# Editing an antibody against an Acidobacteriota IPT/TIG domain-containing protein

The target is an IPT/TIG domain-containing protein from Acidobacteriota: MRIITVLLAVLMGSGCGAGNGKRPLGAMFSSAVVVPAITALSPTSVPVNSVPFMMTVNGTNFGTDAIVFWNGIPQKTTVITPQQLVVAITDADLTDSGLVHIFVRTGGQNSNTADFVVTAQ

The starting antibody Fv, numbered sequentially along each chain, is: VH: EVQLQQSGPELVKPGASVKISCKTSGYTFTKYGIYWVKQSLGKSLEWIGGNFPEIDYITYKQFFKGKATLTVDKSSSTAYMELRSLTSEDSAVYYCARRRHHTNTPFAFWGQGTSVTVSS VL: DIVMTQSQKFMSTSVGDRVSVTCKSSQNSKTTVAWYQQKPGQSPKALIYSTSKRLSGVPDHFTGSGSGTDFTLTISNVQSADLAEYFCQQLHGDPYTFGGGTKLEIK

Modelled complex:
């Protein structure tokens, strides 16, 4: 309700702010949904049954609530910056070879999917 | 040797709550998520949600938010689901389940199911 | 939510036949489709994961296939013990939705 109320109230005779004027009537705004994105993983592959490691996820718009998903399974994630996550990959994650789909969830939004490979040997 | 042992059948009245337990054994409890699944008579399986104790993460299917509450007791390796404000639509068999491996694998370990009957 | 549709609720067959149980995803779920068998009074039993990989101990007459949005569990040389209901499931991300089920009846 705050900042723009006066201007928007005038426009809201026709438009903005007020009625809103207050917020919780929920309808206020179609705020741009900020969608996270992955630009790189490091590493991008390890052999099956490798030892646990920390994976770096680089990208954009990582909120403080960001969680990395490893084939749909949430992983222990540390947010370093809004552009960088560090993810603990455990021995349990590495027992089967194949393609792993990686995505980040933050603010209820999922990123693009990046590929990681657990190699057969 | 991985076992998920659920609490016994429940017969309850509308409006009551029930708390179903899923006691696990044969593995390190915190390393795997526990999922919950509903099966009404003659109907398909519905995924309710999952609790991932290692990272204290809980996720729900939207429909079940407010109906189900998932908790764990790490010291007893037990997962719980509480269903509140019960109605006849909540009558079903409820399962706990775990994946075979941590990722990219099916729900391979299932509890025996807990029948909940809501009678008026 | 990803909807998984099994258009056939019932299928009738004979011992020795080849049967295909189909499942269609509302979205592309390339790598994370599983198949389950459920017999009356029992918990579901996983048969197939990652669309086509059989779990250990599952008979080799169960075969999973598919791509894009269309997935199939094929039961070749049907046995009387295959009398059950079959469910598909997507495991790409939560909610991990199941298909409506297909009951296989043996004549």
């Amino acid at each position: 309700m705050r900042i723009i109320t006066v201007l928007l109230a005038v426009l809201m005779g026709s438009g903005c702010g007020a009625g809103n004027g207050k917020r919780p009537l929920g309808a206020m705004f179609s705020s741009a949904v900020v969608v996270p994105a992955i630009t790189a993983l490091s590493p991008t592959s390890v052999p099956v049954n490798s030892v646990p490691f920390m994976m770096t996820v680089n990208g954009t718009n990582f909120g403080t609530d960001a969680i990395v998903f490893w084939n749909g399974i949430p992983q222990k994630t540390t947010v370093i910056t809004p552009q960088q996550l560090v993810v603990a990959i455990t021995d349990a994650d590495l027992t089967d070879s194949g393609l792993v789909h990686i995505f980040v969830r933050t603010g209820g939004q999922n990123s693009n999917t990046a590929d990681f490979v657990v190699t057969a040997q | 040797e991985v076992q998920l042992q659920q609490s016994g059948p429940e017969l309850v009245k509308p409006g009551a709550s029930v708390k179903i337990s899923c006691k696990t054994s044969g593995y390190t409890f915190t390393k795997y998520g526990i999922y919950w699944v509903k099966q009404s008579l003659g109907k398909s399986l519905e995924w309710i949600g999952g609790n991932f104790p290692e990272i204290d993460y809980i996720t729900y299917k939207q429909f079940f938010k407010g109906k189900a509450t998932l908790t764990v007791d790490k010291s007893s390796s037990t997962a719980y689901m509480e269903l509140r404000s019960l109605t006849s639509e909540d009558s079903a068999v409820y399962y706990c389940a775990r994946r075979r491996h941590h990722t990219n694998t099916p729900f391979a370990f299932w509890g025996q199911g807990t029948s909940v009957t809501v009678s008026s | 939510d990803i909807v998984m549709t099994q258009s056939q609720k019932f299928m009738s067959t004979s011992v020795g036949d080849r049967v295909s149980v189909t499942c269609k995803s509302s979205q592309n779920s390339k790598t994370t489709v599983a198949w389950y068998q459920q017999k009356p009074g029992q918990s579901p039993k996983a048969l197939i994961y990652s669309t086509s990989k059989r779990l250990s101990g599952v008979p080799d007459h169960f075969t999973g296939s598919g791509s894009g949005t269309d997935f199939t569990l094929t039961i070749s040389n049907v046995q009387s013990a295959d009398l059950a209901e079959y469910f598909c499931q997507q495991l790409h991300g939560d909610p991990y939705t199941f298909g409506g089920g297909t009951k296989l009846e043996i004549k």

All structures and binding effects described here come from computation rather than measurement.

## 1. VH N104D

VH N104D, in CDR-H3, leaves predicted binding about the same, so the starting design remains the reference. Asn104 rests against the target's Asn71, whereas aspartate lies against target Leu99 and forms a backbone-to-backbone hydrogen bond with it. VH Arg99 also trades its contact with target Ile73 for a hydrogen bond to the Asn71 backbone. These exchanges appear to cancel.

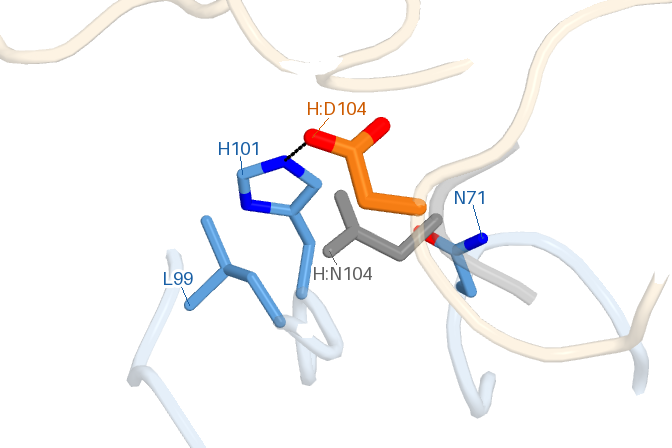
VH N104D near target Asn71, Leu99 and His101, with the old binder overlaid on the new pose, the old side chain gray, the new one orange and target residues blue. Dashes in these pictures mark polar contacts in a single prediction; the text goes by what most predictions agree on, which may be fewer bonds.

## 2. VL T31S

With VL T31S, in CDR-L1, predicted binding hardly moves, and the reference stands. Thr31 only grazes the target's His101. Serine, a methyl group smaller, makes no lasting contact, while neighboring VL Lys30 meets His101 instead. The methyl seems to contribute little.

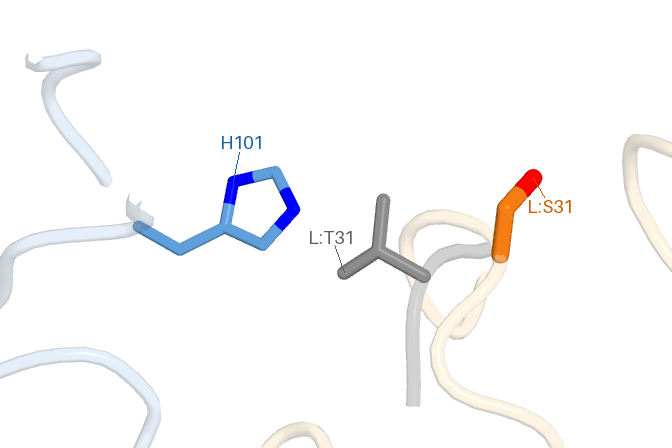
VL T31S beside target His101.

## 3. VH R99L

The CDR-H3 mutant VH R99L is predicted to bind more tightly and becomes the reference. Both side chains lie against the target's Ile73, but leucine offers this hydrophobic residue a nonpolar partner with no charge to accommodate.

The binder also shifts. VH Thr103 gains hydrogen bonds from its backbone to target Asn71 and to the backbone of target Asp96, and VH Asn104 leaves Asn71 to bond with Asp96. VH Tyr57 loses its hydrogen bond to target Arg105. The benefit may therefore come as much from reseating CDR-H3 as from leucine's own contact.

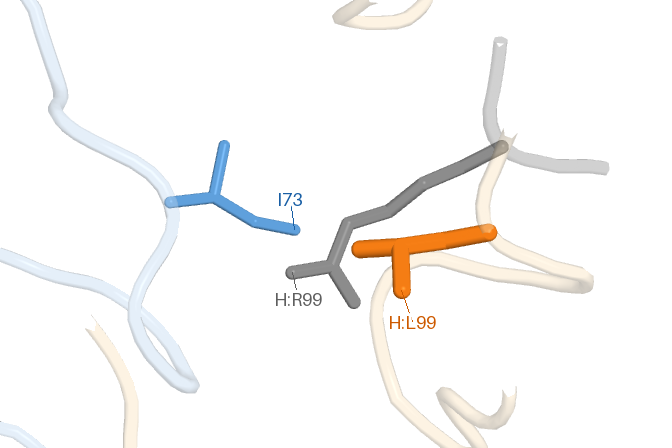
VH R99L beside target Ile73.

## 4. VH T103K

VH T103K brings a predicted loss and is set aside. Besides its hydrogen bonds, Thr103 fits against the target's Asp96, Val100 and Val118. Lysine holds no stable contact, the pose moves, and VH His102 comes away from target Ile73, Ala92 and Asp93. A positive charge near Asp96 might look attractive, but this spot probably needs a short side chain that lets the loop sit close.

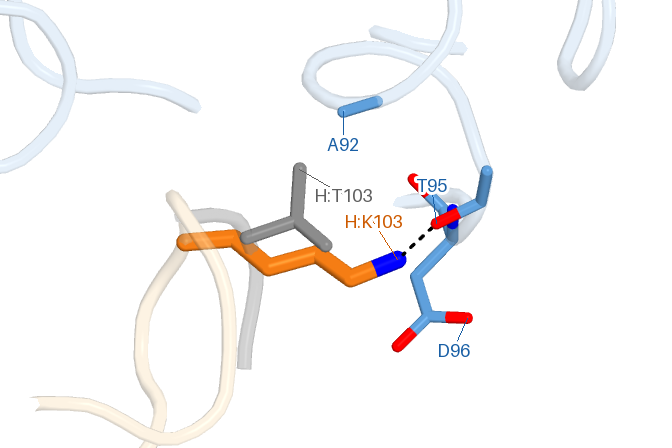
VH T103K near target Ala92, Thr95 and Asp96, with the old binder overlaid on the new pose.

## 5. VH H102W

Predicted binding is weaker with VH H102W, so the reference is unchanged. His102 nestles among the target's Ile73, Ala92 and Asp93, hydrogen-bonds to Asp93, and uses its backbone to bond with target Trp70 and Asn71. Tryptophan keeps only the Ala92 contact. The binder shifts, and VH Thr103 loses its bonds to Asn71 and Asp96, suggesting that the larger ring cannot reproduce histidine's fit.

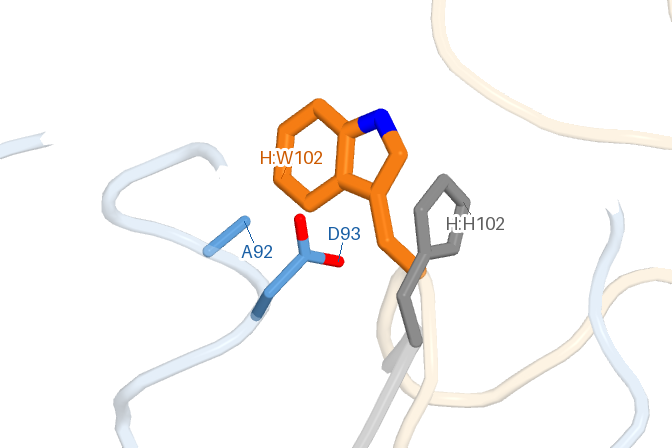
VH H102W near target Ala92 and Asp93, with the old binder overlaid on the new pose.

## 6. VH F52W

VH F52W, in CDR-H2, is predicted to bind more weakly and is not kept. Phe52 covers the target's Ile73 and Pro74, while tryptophan reaches only Pro74. The pose changes, again costing VH Thr103 its hydrogen bonds. Extra bulk here seems to unsettle CDR-H3 as well.

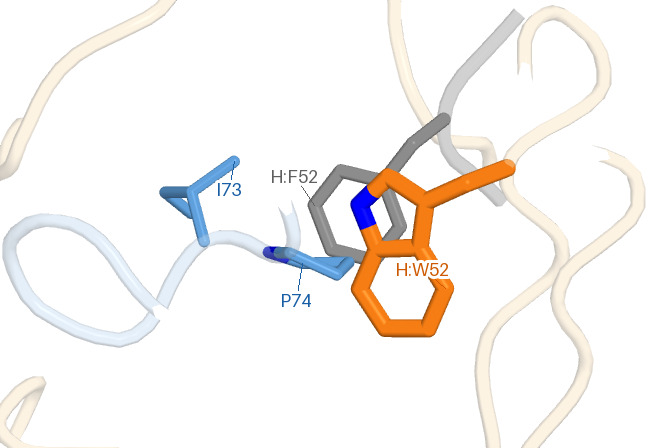
VH F52W beside target Ile73 and Pro74.

## 7. VH H102M

For VH H102M the result is a predicted loss, and histidine stays. Like tryptophan, methionine retains only the contact with target Ala92. VH Thr103 picks up target Trp70 and Asp93 but loses its bond to the Asp96 backbone. Since a slim, flexible replacement also falls short, size alone is an unlikely explanation. Histidine's shape and its bond to Asp93 probably both matter.

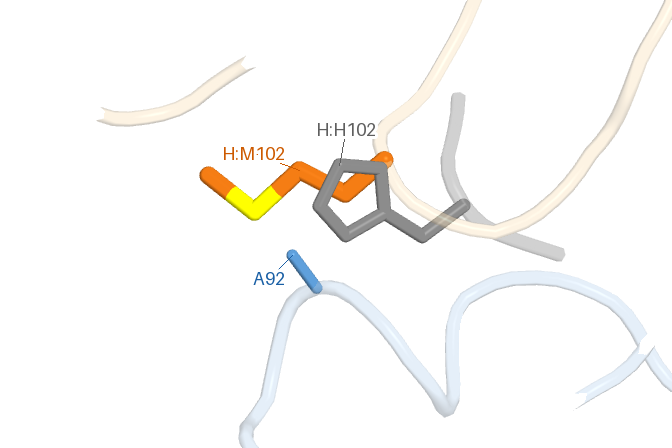
VH H102M near target Ala92, with the old binder overlaid on the new pose.

## 8. VL G93H

VL G93H, in CDR-L3, gives a predicted gain and joins VH R99L in the reference. Glycine, having no side chain, merely brushes the target's Gly72. Histidine extends to target Phe103 and Asn110, an aromatic and polar pair well suited to its ring. This added surface apparently outweighs losses elsewhere, including the hydrogen bonds from VH Asn104 to target Asp96 and from VL Tyr96 to the target's Asn71 backbone.

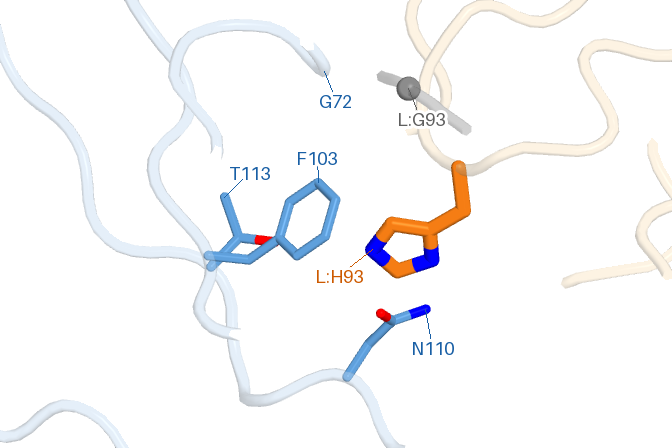
VL G93H with target Gly72, Phe103, Asn110 and Thr113.

## 9. VH I55L

The CDR-H2 mutant VH I55L is predicted to bind more weakly, leaving the reference in place. Isoleucine and leucine both lie along the target's Pro74, Gln75 and Lys76, so the contacts do not explain the difference.

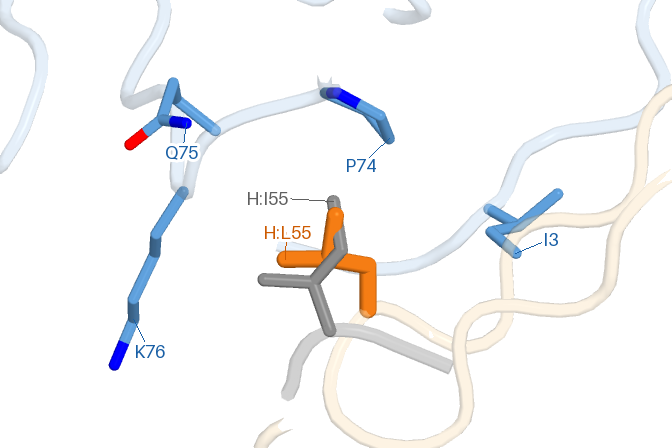
VH I55L with target Ile3, Pro74, Gln75 and Lys76.

## 10. VH F52H

Predicted binding is much weaker with VH F52H, which is discarded. Histidine still touches the target's Pro74, as phenylalanine does, but CDR-H3 loosens. VH His101 leaves target Asp96, VH His102 loses its backbone bond to target Asn71, and VH Thr103 loses its bond to the Asp96 backbone. With both a larger ring and a smaller, polar one faring worse, phenylalanine's size and nonpolar face appear well matched to this spot.

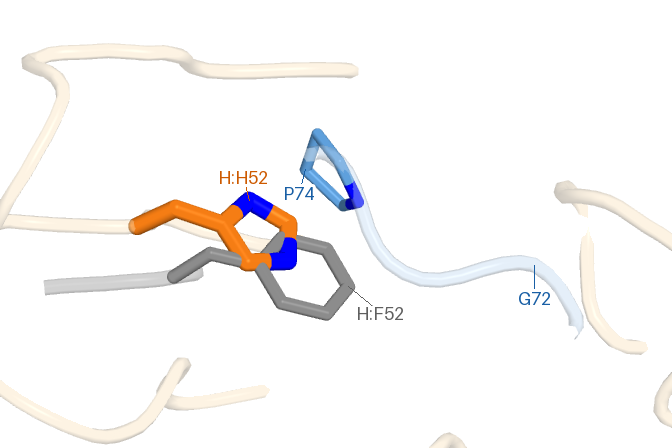
VH F52H near target Gly72 and Pro74.

## 11. VL T32N

VL T32N, in CDR-L1, makes little difference to predicted binding and is not carried forward. Threonine skims the target's His101, and asparagine forms a hydrogen bond with it. Such a bond may do little more than replace one with water.

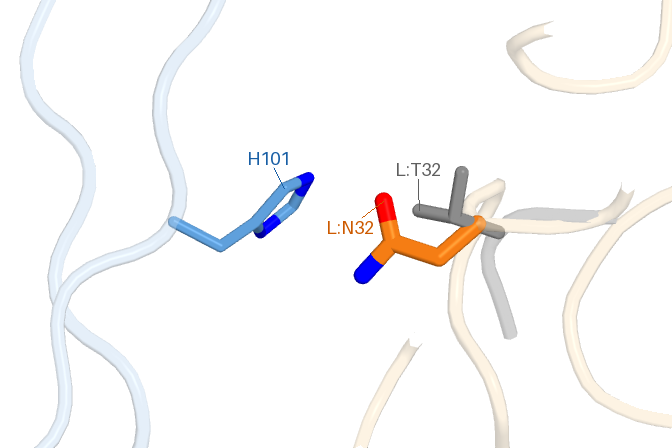
VL T32N beside target His101.

## 12. VL P95I

VL P95I, in CDR-L3, is predicted to bind more tightly and becomes the reference. Neither proline nor isoleucine holds a contact with the target, so the effect is presumably indirect, perhaps because removing proline's backbone constraint lets the loop resettle. VL His93 gains a hydrogen bond to target Asn110, VL Leu91 meets target Asn71, and VH His101 bonds to target Thr95. VL Tyr96 gives up its bond to the target's Gly72 backbone.

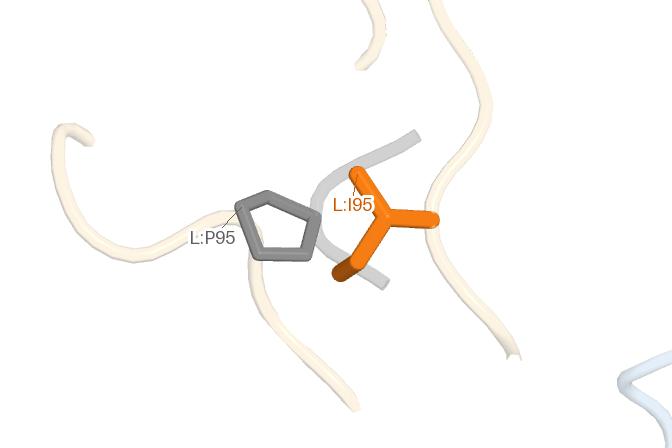
VL P95I, with no target residue near enough to be drawn.

## 13. VH I55L

Made on the updated reference, VH I55L leaves predicted binding essentially level and is not adopted. Leucine keeps the target's Pro74 and Gln75 but loses Lys76, while VH Tyr57 gains target Ile67. This edit brings a predicted loss in mutant 9, so its effect may depend on the surrounding design.

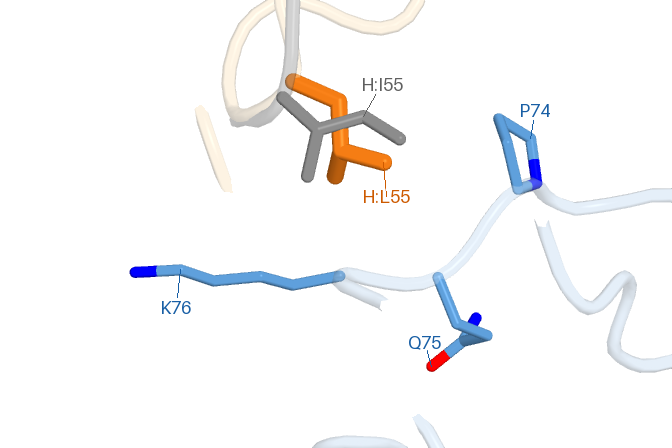
VH I55L with target Pro74, Gln75 and Lys76.

## 14. VH Y57D

Predicted binding is about unchanged with VH Y57D, in CDR-H2, and the reference holds. Tyr57 lies against the target's Phe69 and Pro74 and hydrogen-bonds to Arg105. Aspartate keeps only Pro74, while VH His101 gains contact with target Thr95. Tyrosine's extra contacts seem dispensable, although aspartate's attraction to the positive Arg105 could mask a cost.

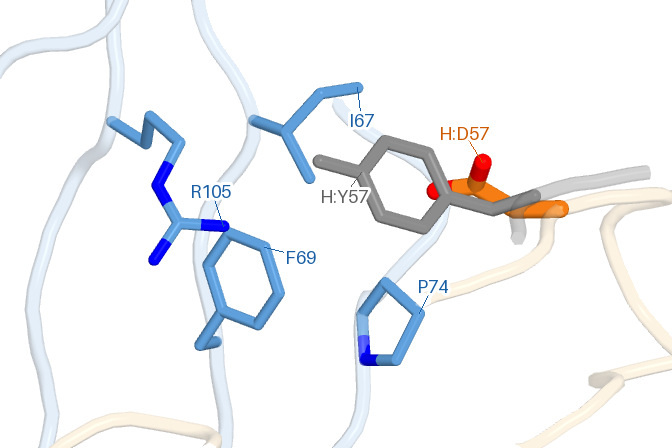
VH Y57D with target Ile67, Phe69, Pro74 and Arg105.

## What the target wants

The best design carries VH R99L, VL G93H and VL P95I, and is predicted to bind much more tightly than the start: VH: EVQLQQSGPELVKPGASVKISCKTSGYTFTKYGIYWVKQSLGKSLEWIGGNFPEIDYITYKQFFKGKATLTVDKSSSTAYMELRSLTSEDSAVYYCARLRHHTNTPFAFWGQGTSVTVSS VL: DIVMTQSQKFMSTSVGDRVSVTCKSSQNSKTTVAWYQQKPGQSPKALIYSTSKRLSGVPDHFTGSGSGTDFTLTISNVQSADLAEYFCQQLHHDIYTFGGGTKLEIK

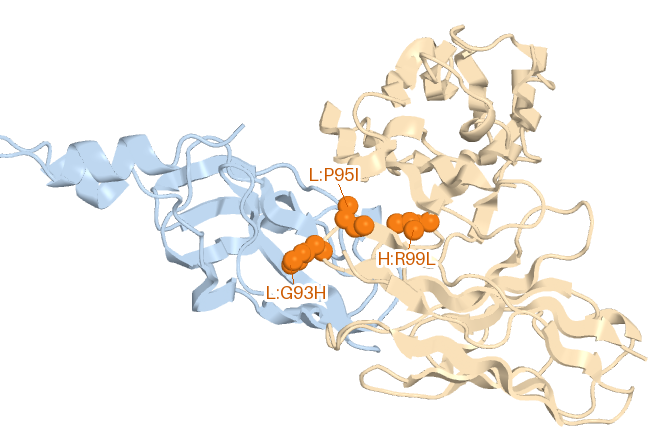
The whole final complex, with the target pale blue, the binder pale orange and the side chains that differ from the start as orange spheres.

The predictions favor nonpolar cover for the target's Ile73 and Pro74, supplied by VH Leu99 and Phe52, with VH Ile55 alongside. They also favor a closely seated CDR-H3, where histidine at VH 102 bonds to target Asp93, compact threonine at VH 103 bonds to the target's Asp96 backbone, and both reach target Asn71 through their backbones. In CDR-L3 they prefer histidine at VL 93 against target Phe103 and Asn110, and isoleucine over proline at VL 95.

Modelled salt bridges join VH Lys31, VH Arg100 and VL Asp94 to target Asp91, Asp96 and Arg105 respectively, though no edit tests them. The edits at VH 57, VH 104, VL 31 and VL 32 change predicted binding little, and leucine at VH 55 offers no advantage. Above all, the predictions argue against tryptophan or histidine at VH 52, tryptophan or methionine at VH 102, and lysine at VH 103, each of which loosens CDR-H3's modelled hold on the target.